# Fitting a nanobody to a DjlA domain protein

An arginine stands among leucines and glutamates at a largely helical site on the target, a co-chaperone DjlA N-terminal domain-containing protein from Chitinophagaceae. All structures and binding effects here are computed rather than measured, and may be mistaken.

Target sequence: MMYNTYIDTADKAVCHLFLHCCFRDGNFSEAEIDSVSAKFVTLGLQKDLNFKDELVHYRSYKDTIADERQYIQDLISQINPTSELAVYSYCLELGLSDEALEFGEEELLKTIGTVLKIDATEQEIARKIFLQRQLVAANKFF

Starting nanobody: QVQLVESGGGLVQAGGSLRLSCAASGSLKWAIMVGWYRQAPGKQRELVAAIILEDTTKYADSVKGRFTLSRDNAKNTVYLQMNSLKPEDTAVYYCNVEFRRDYWGQGTQVTVSS

The predicted pose of the binder on its target:
Amino acid sequence: MMYNTYIDTADKAVCHLFLHCCFRDGNFSEAEIDSVSAKFVTLGLQKDLNFKDELVHYRSYKDTIADERQYIQDLISQINPTSELAVYSYCLELGLSDEALEFGEEELLKTIGTVLKIDATEQEIARKIFLQRQLVAANKFF
Amino acid sequence: QVQLVESGGGLVQAGGSLRLSCAASGSLKWAIMVGWYRQAPGKQRELVAAIILEDTTKYADSVKGRFTLSRDNAKNTVYLQMNSLKPEDTAVYYCNVEFRRDYWGQGTQVTVSS
């Protein structure tokens, strides 16, 4: 599998999971790029990685992913997270960061939650907190 | 894109009841707001009822106590139960769902005769 030979560190695996959350459908909006770039910096990934280089590499293989569940499993195994819920919460923010909340994002988030083995209660809490933040961002909480 | 399909509109006598339904093609559990607006001829579109974050329901003053908004996430459907209908309730009713942006149904006509 092409991605396996390139993605050989936890930092690369985190970066590519986040790129997949934003760019799975092949569209690259400015809001999606800004959101991933901000989280890339927040996590300190710029110390060892170049964001534009990782984006180019993701683009080179994304259409060759035959088994998305296996791809997510391989990334999460490489990440070896200390908190599965933290990874899930970041994926929520990235997968739902643009103006197009559609069917594909829900199926991807379901797959990520399954692979991370987050129970339904934890997923529900994360969803409710995300929705509250979206209402604030939309300036509609008052 | 998310599509909203409204049903349940029609002609009813004053004092009667109707139940509007709005079926969504996407999962409503990711919506920050769901609800109904209405527009009578020559008037601006106005909010009728909205559920905000699954916990707060707001009603226009003119419909409080007569209309009940509910949702069924398992069926991806939003309902508006309209009781004690008045001729003033005559309008096109539009389903509205907001995820990151607003989605609108095609509208369903409600006509209340005296």

Numbering runs sequentially along each chain, without an antibody scheme. Replacements are always in the binder, and each mutant is compared with the parent sequence, the best design so far.

## 1. Positions 29, 53 and 100

Problem: What is the expected effect of arginine in place of Lys29, methionine in place of Leu53 and tyrosine in place of Arg100? Lys29 contacts target Glu106 and Arg127, and Leu53 meets target Leu131, Gln132 and Leu135. Arg100 hydrogen-bonds to the target backbone at Leu96 and Ser97.

Solution: Binding is expected to diminish. Arg29 and Met53 keep their partners, but Tyr100 touches only target Asp98, so the lost hydrogen bonds may be responsible.

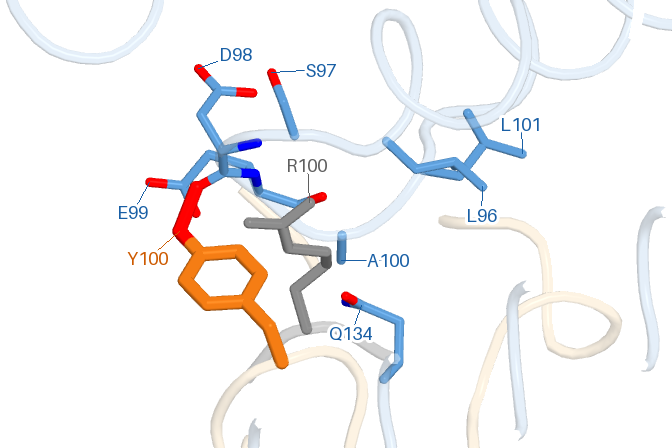
Tyrosine (orange) in place of Arg100 (gray), with target Leu96, Ser97 and Asp98 (blue). These views use one predicted model apiece and draw its polar contacts as dashes; the discussion ignores those that don't recur across predictions.

## 2. Positions 27, 98 and 99

Problem: Should I expect a boost from arginine in place of Ser27, threonine in place of Glu98 and isoleucine in place of Phe99? The originals respectively hydrogen-bond to target Glu106, graze Ala138 and touch Leu101.

Solution: No, expect about the same binding, so the parent sequence stays. Arg27 meets target Phe103, Ile99 keeps Leu101, and binder Thr98 and Asp102 engage target Lys140. Gains and losses may cancel.

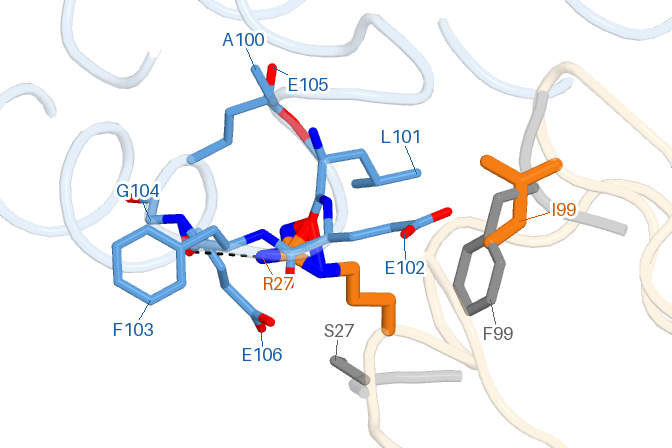
Arginine in place of Ser27 and isoleucine in place of Phe99, with target Leu101, Phe103 and Glu106.

## 3. Position 30

Problem: Does glycine in place of Trp30 hold the target more firmly? The tryptophan, in CDR1, nestles among target Leu92, Leu96, Leu101, Leu109, Arg127 and Phe130.

Solution: No, far less firmly in the prediction, and no reliable arrangement emerges. Glycine presumably leaves this greasy pocket empty.

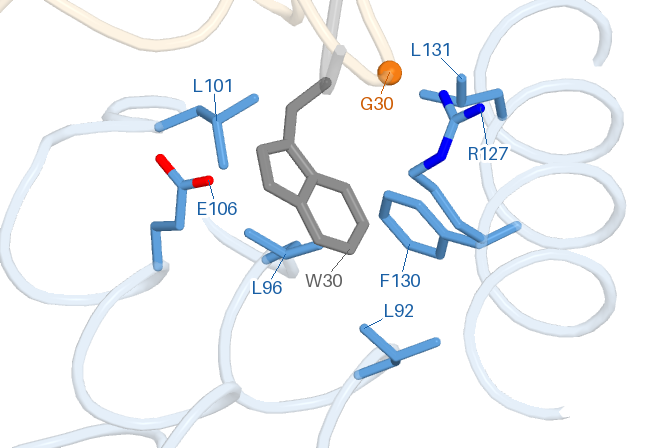
Glycine in place of Trp30, overlaid on the parent's pose, with target Leu92, Leu96 and Leu101.

## 4. Position 30

Problem: Would tyrosine in place of Trp30, in that same leucine-lined pocket, improve our hit?

Solution: No, a large setback is predicted, again without a trustworthy pose. An aromatic ring alone seems insufficient, perhaps because tyrosine is smaller and brings a hydroxyl among leucines.

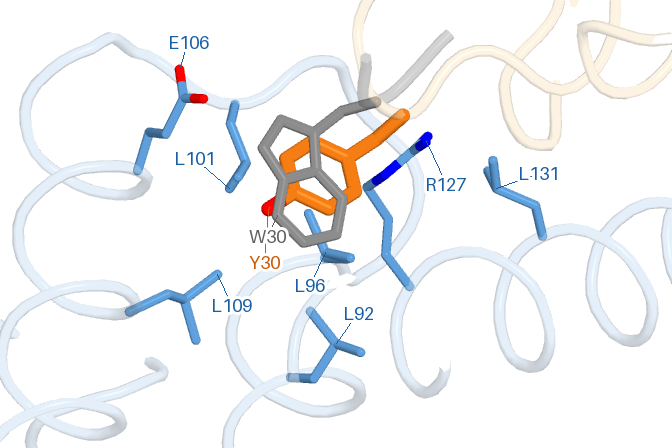
Tyrosine in place of Trp30, with target Leu96, Leu109 and Arg127.

## 5. Positions 31, 98 and 99

Problem: What should tyrosines in place of Ala31, Glu98 and Phe99 do? Ala31 grazes target Leu131, Glu98 grazes target Ala138, and Phe99 rests on target Leu101.

Solution: They are expected to enhance binding, and all three carry forward. Tyr31 meets target Ala100, while Tyr98 meets target Ala138 and Lys140. Tyr99 hydrogen-bonds to the target's Leu96 backbone and also touches Glu99, Ala100, Leu131 and Gln134. Broader packing probably helps, though no single replacement can be credited.

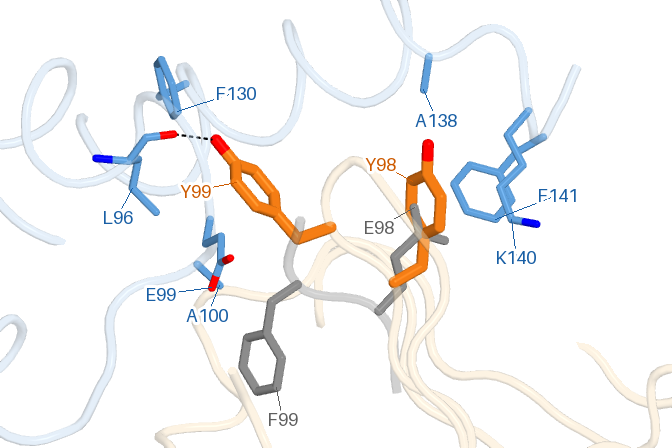
Tyrosines in place of Glu98 and Phe99, with target Leu96, Ala138 and Lys140.

## 6. Positions 27 and 52

Problem: Should tyrosine in place of Ser27 and threonine in place of Ile52 boost binding? Ser27 hydrogen-bonds to target Glu106, and Ile52 brushes target Leu135.

Solution: No, expect a decline. Tyr27 lies against target Phe103 and Glu106 without that bond, and Thr52 has no lasting contact. Binder Leu53 loses target Leu135 and binder Glu54 its salt bridge to target Arg127, suggesting that CDR2 loosens.

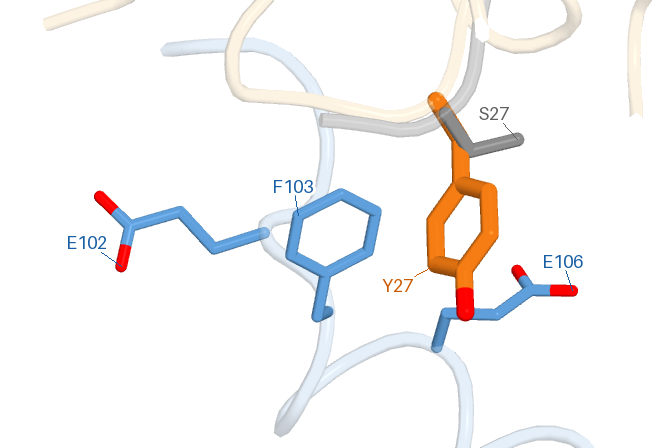
Tyrosine in place of Ser27, with target Phe103 and Glu106.

## 7. Position 31

Problem: Does arginine in place of Tyr31, which rests on target Ala100, give a firmer hold?

Solution: No, the predicted hold is far weaker. The mutant cannot be placed reliably, so contacts offer no explanation.

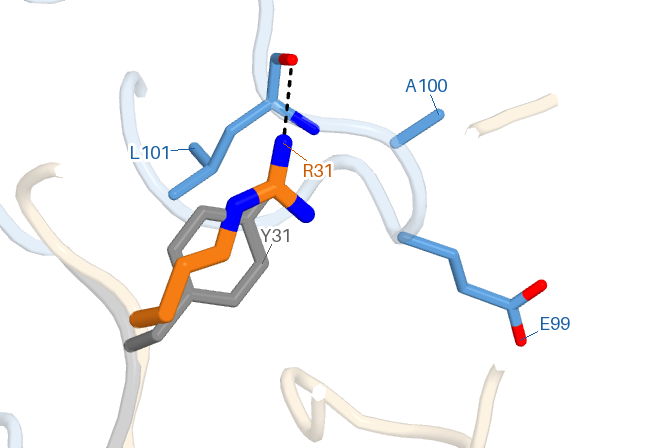
Arginine in place of Tyr31, with target Glu99, Ala100 and Leu101.

## 8. Position 55

Problem: Would glutamate in place of Asp55, a CDR2 residue without a consistent target partner, improve our hit?

Solution: Yes, an improvement is predicted, and this becomes the parent sequence. Glu55 just reaches target Lys128. The longer acid may bring opposite charges closer, but so faint a contact explains little.

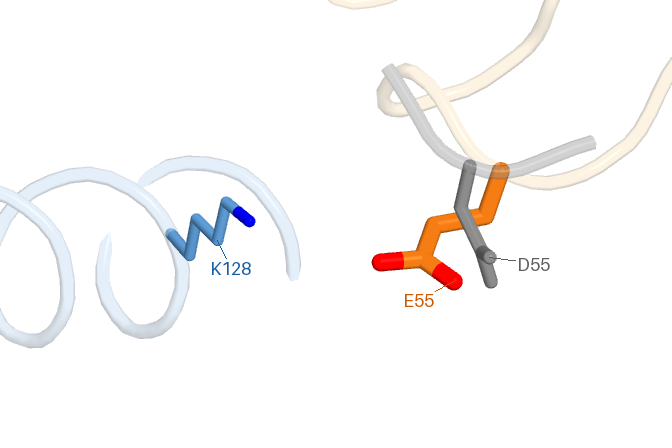
Glutamate in place of Asp55, with target Lys128.

## 9. Positions 99 and 103

Problem: What is expected from isoleucine in place of Tyr99 and glutamine in place of Tyr103? Tyr99 bonds to the target's Leu96 backbone, while Tyr103 skims target Glu99.

Solution: Binding is expected to diminish. Ile99 touches target Phe130 and Gln134, and Gln103 finds no stable partner. Losing Tyr99's hydrogen bond and broad packing is a plausible cause.

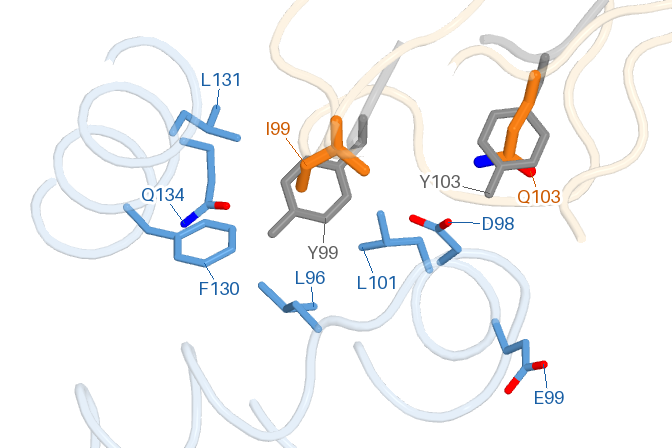
Isoleucine in place of Tyr99 and glutamine in place of Tyr103, with target Leu96, Glu99 and Gln134.

## 10. Positions 26 and 98

Problem: Should isoleucines in place of Gly26 and Tyr98 boost binding? Gly26 grazes target Phe103, and Tyr98 lies against target Ala138, Lys140 and Phe141.

Solution: No, expect a steep decline, with no dependable pose. Glycine's backbone freedom, tyrosine's flat face or both may be missed.

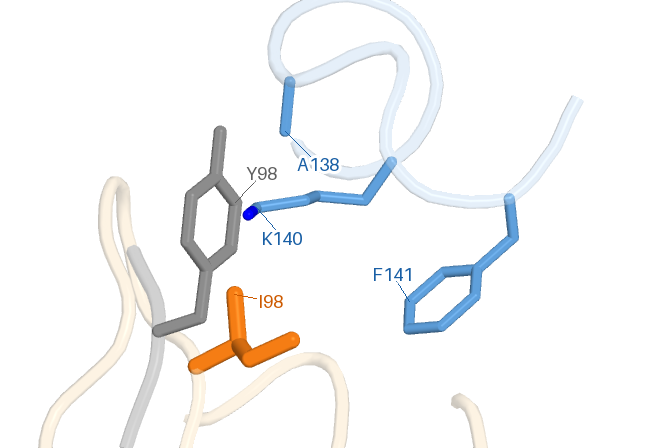
Isoleucine in place of Tyr98, with target Ala138, Lys140 and Phe141.

## 11. Position 53

Problem: Is the target held more firmly with alanine in place of Leu53, which covers target Leu131, Gln132 and Leu135?

Solution: No, less firmly, as modelled. Ala53 reaches only Leu131, which binder Tyr99 no longer touches. Alanine is probably too short to cover this hydrophobic helix face.

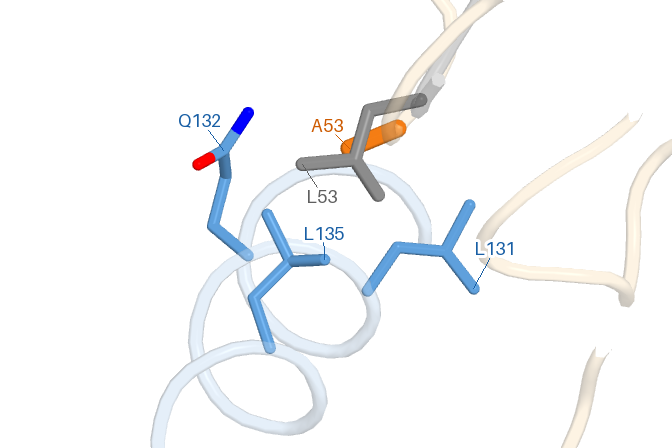
Alanine in place of Leu53, with target Leu131, Gln132 and Leu135.

## 12. Positions 99 and 102

Problem: Would threonine in place of Tyr99 and serine in place of Asp102 improve our hit? Tyr99 spans target Leu96 and Gln134, and Asp102 salt-bridges target Lys140.

Solution: No, a major setback is predicted. Thr99 merely brushes target Ala138, Ser102 has no regular partner, and binder Trp30 loses target Ala100. Removing both ring and charge pair probably undermines CDR3.

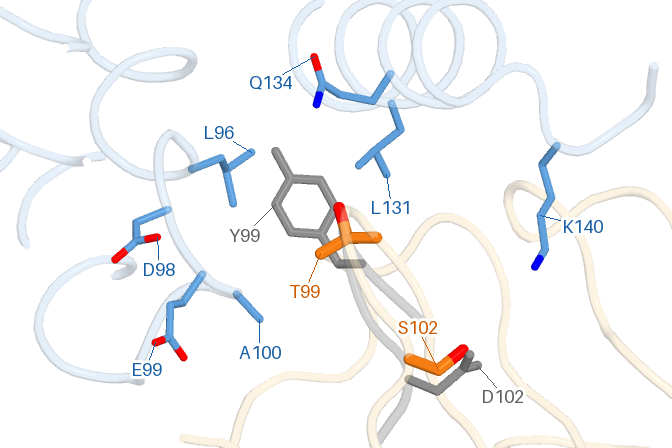
Threonine in place of Tyr99 and serine in place of Asp102, with target Leu96, Gln134 and Lys140.

## 13. Position 27

Problem: What is the expected effect of asparagine in place of Ser27, which here touches target Phe103?

Solution: Weaker binding is expected. Asn27 keeps Phe103 and hydrogen-bonds to target Glu106, so the contacts do not explain the decline.

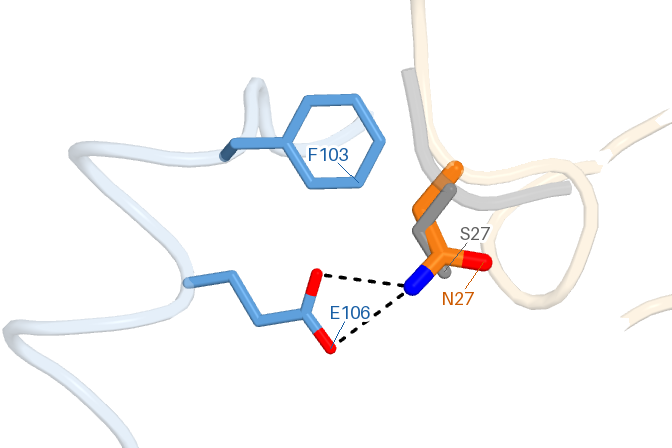
Asparagine in place of Ser27, with target Phe103 and Glu106.

## 14. Positions 31, 99 and 101

Problem: Should I expect a boost from valine in place of Tyr31, phenylalanine in place of Tyr99 and lysine in place of Arg101? The originals respectively touch target Ala100, bond to the Leu96 backbone, and skim Asp98 and Glu99.

Solution: No, expect a decline. Val31 only grazes the target, Lys101 lacks a lasting contact, and Phe99 shifts to target Leu101 and Phe130. Binder Trp30 loses target Ala100 and Leu101. Tyr99's hydroxyl may position its ring, though this mutant does not isolate that.

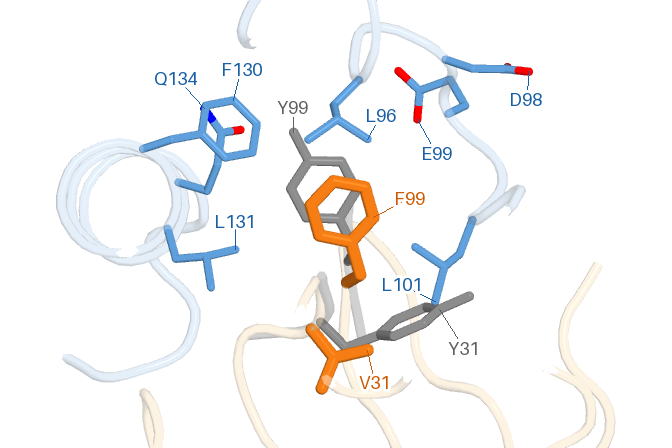
Valine in place of Tyr31 and phenylalanine in place of Tyr99, with target Leu96, Leu101 and Phe130.

## 15. Positions 29 and 101

Problem: Do arginine in place of Lys29 and histidine in place of Arg101 give a firmer hold? Lys29 salt-bridges target Glu106 and touches Arg127, while Arg101 brushes target Asp98 and Glu99.

Solution: Yes, the predicted hold is firmer, and both carry forward. Arg29 bridges target Glu106 and Glu124, while His101 makes no persistent contact. The added salt bridge may help, although Arg29 also appears in the unsuccessful first mutant, without that bridge.

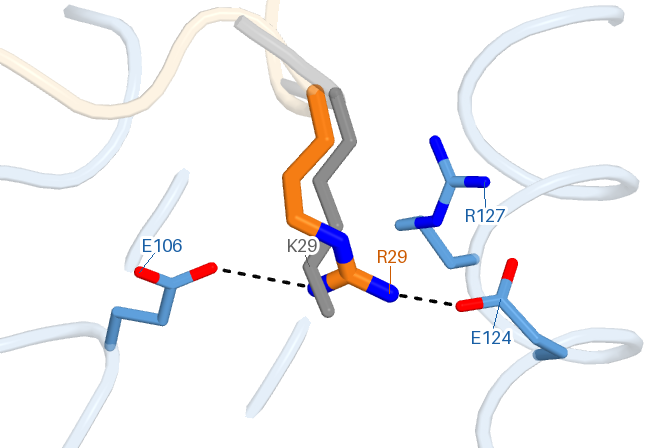
Arginine in place of Lys29, with target Glu106, Glu124 and Arg127.

## 16. Positions 26, 27 and 53

Problem: Would serine in place of Gly26, glycine in place of Ser27 and glutamate in place of Leu53 improve our hit? Gly26 grazes target Phe103, Ser27 contacts target Phe103 and Glu106, and Leu53 covers target Leu131, Gln132 and Leu135.

Solution: No, a large setback is predicted, with no convincing pose. A charge against leucines is a likely cost, though the CDR1 replacements may contribute.

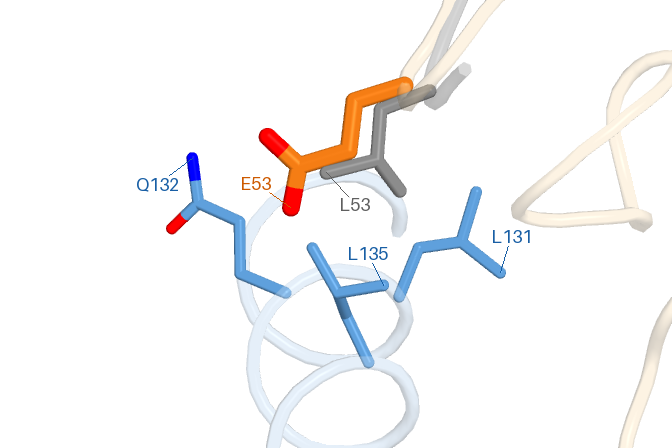
Glutamate in place of Leu53, with target Leu131, Gln132 and Leu135.

## What does this target want?

The best design is mutant 15, predicted to bind far better than the start. It carries Arg29, Tyr31, Glu55, Tyr98, Tyr99 and His101.

Final sequence: QVQLVESGGGLVQAGGSLRLSCAASGSLRWYIMVGWYRQAPGKQRELVAAIILEETTKYADSVKGRFTLSRDNAKNTVYLQMNSLKPEDTAVYYCNVYYRHDYWGQGTQVTVSS

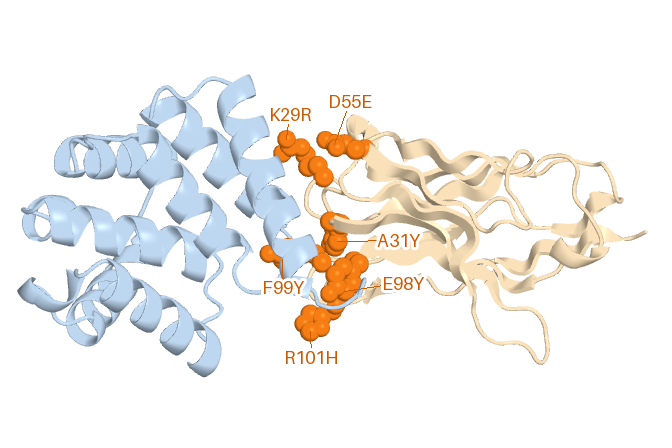
The final complex, with the target pale blue, the binder pale orange and the replaced side chains as orange spheres.

The predictions favor a hydrophobic core, with binder Trp30 in the leucine pocket and binder Leu53 across target Leu131 and Leu135. They favor tyrosines at binder positions 31, 98 and 99 as a group, with Tyr99 and Arg100 hydrogen-bonding to the target backbone. Around this core they favor complementary charges: binder Arg29 with target Glu106 and Glu124, and binder Glu54, Glu55 and Asp102 near target Arg127, Lys128 and Lys140, respectively.

They disfavor shrinking binder Trp30 or Leu53, arginine at position 31, and combinations that remove Tyr99. No mutant that replaces Ser27 improves predicted binding, so serine remains the preferred choice there.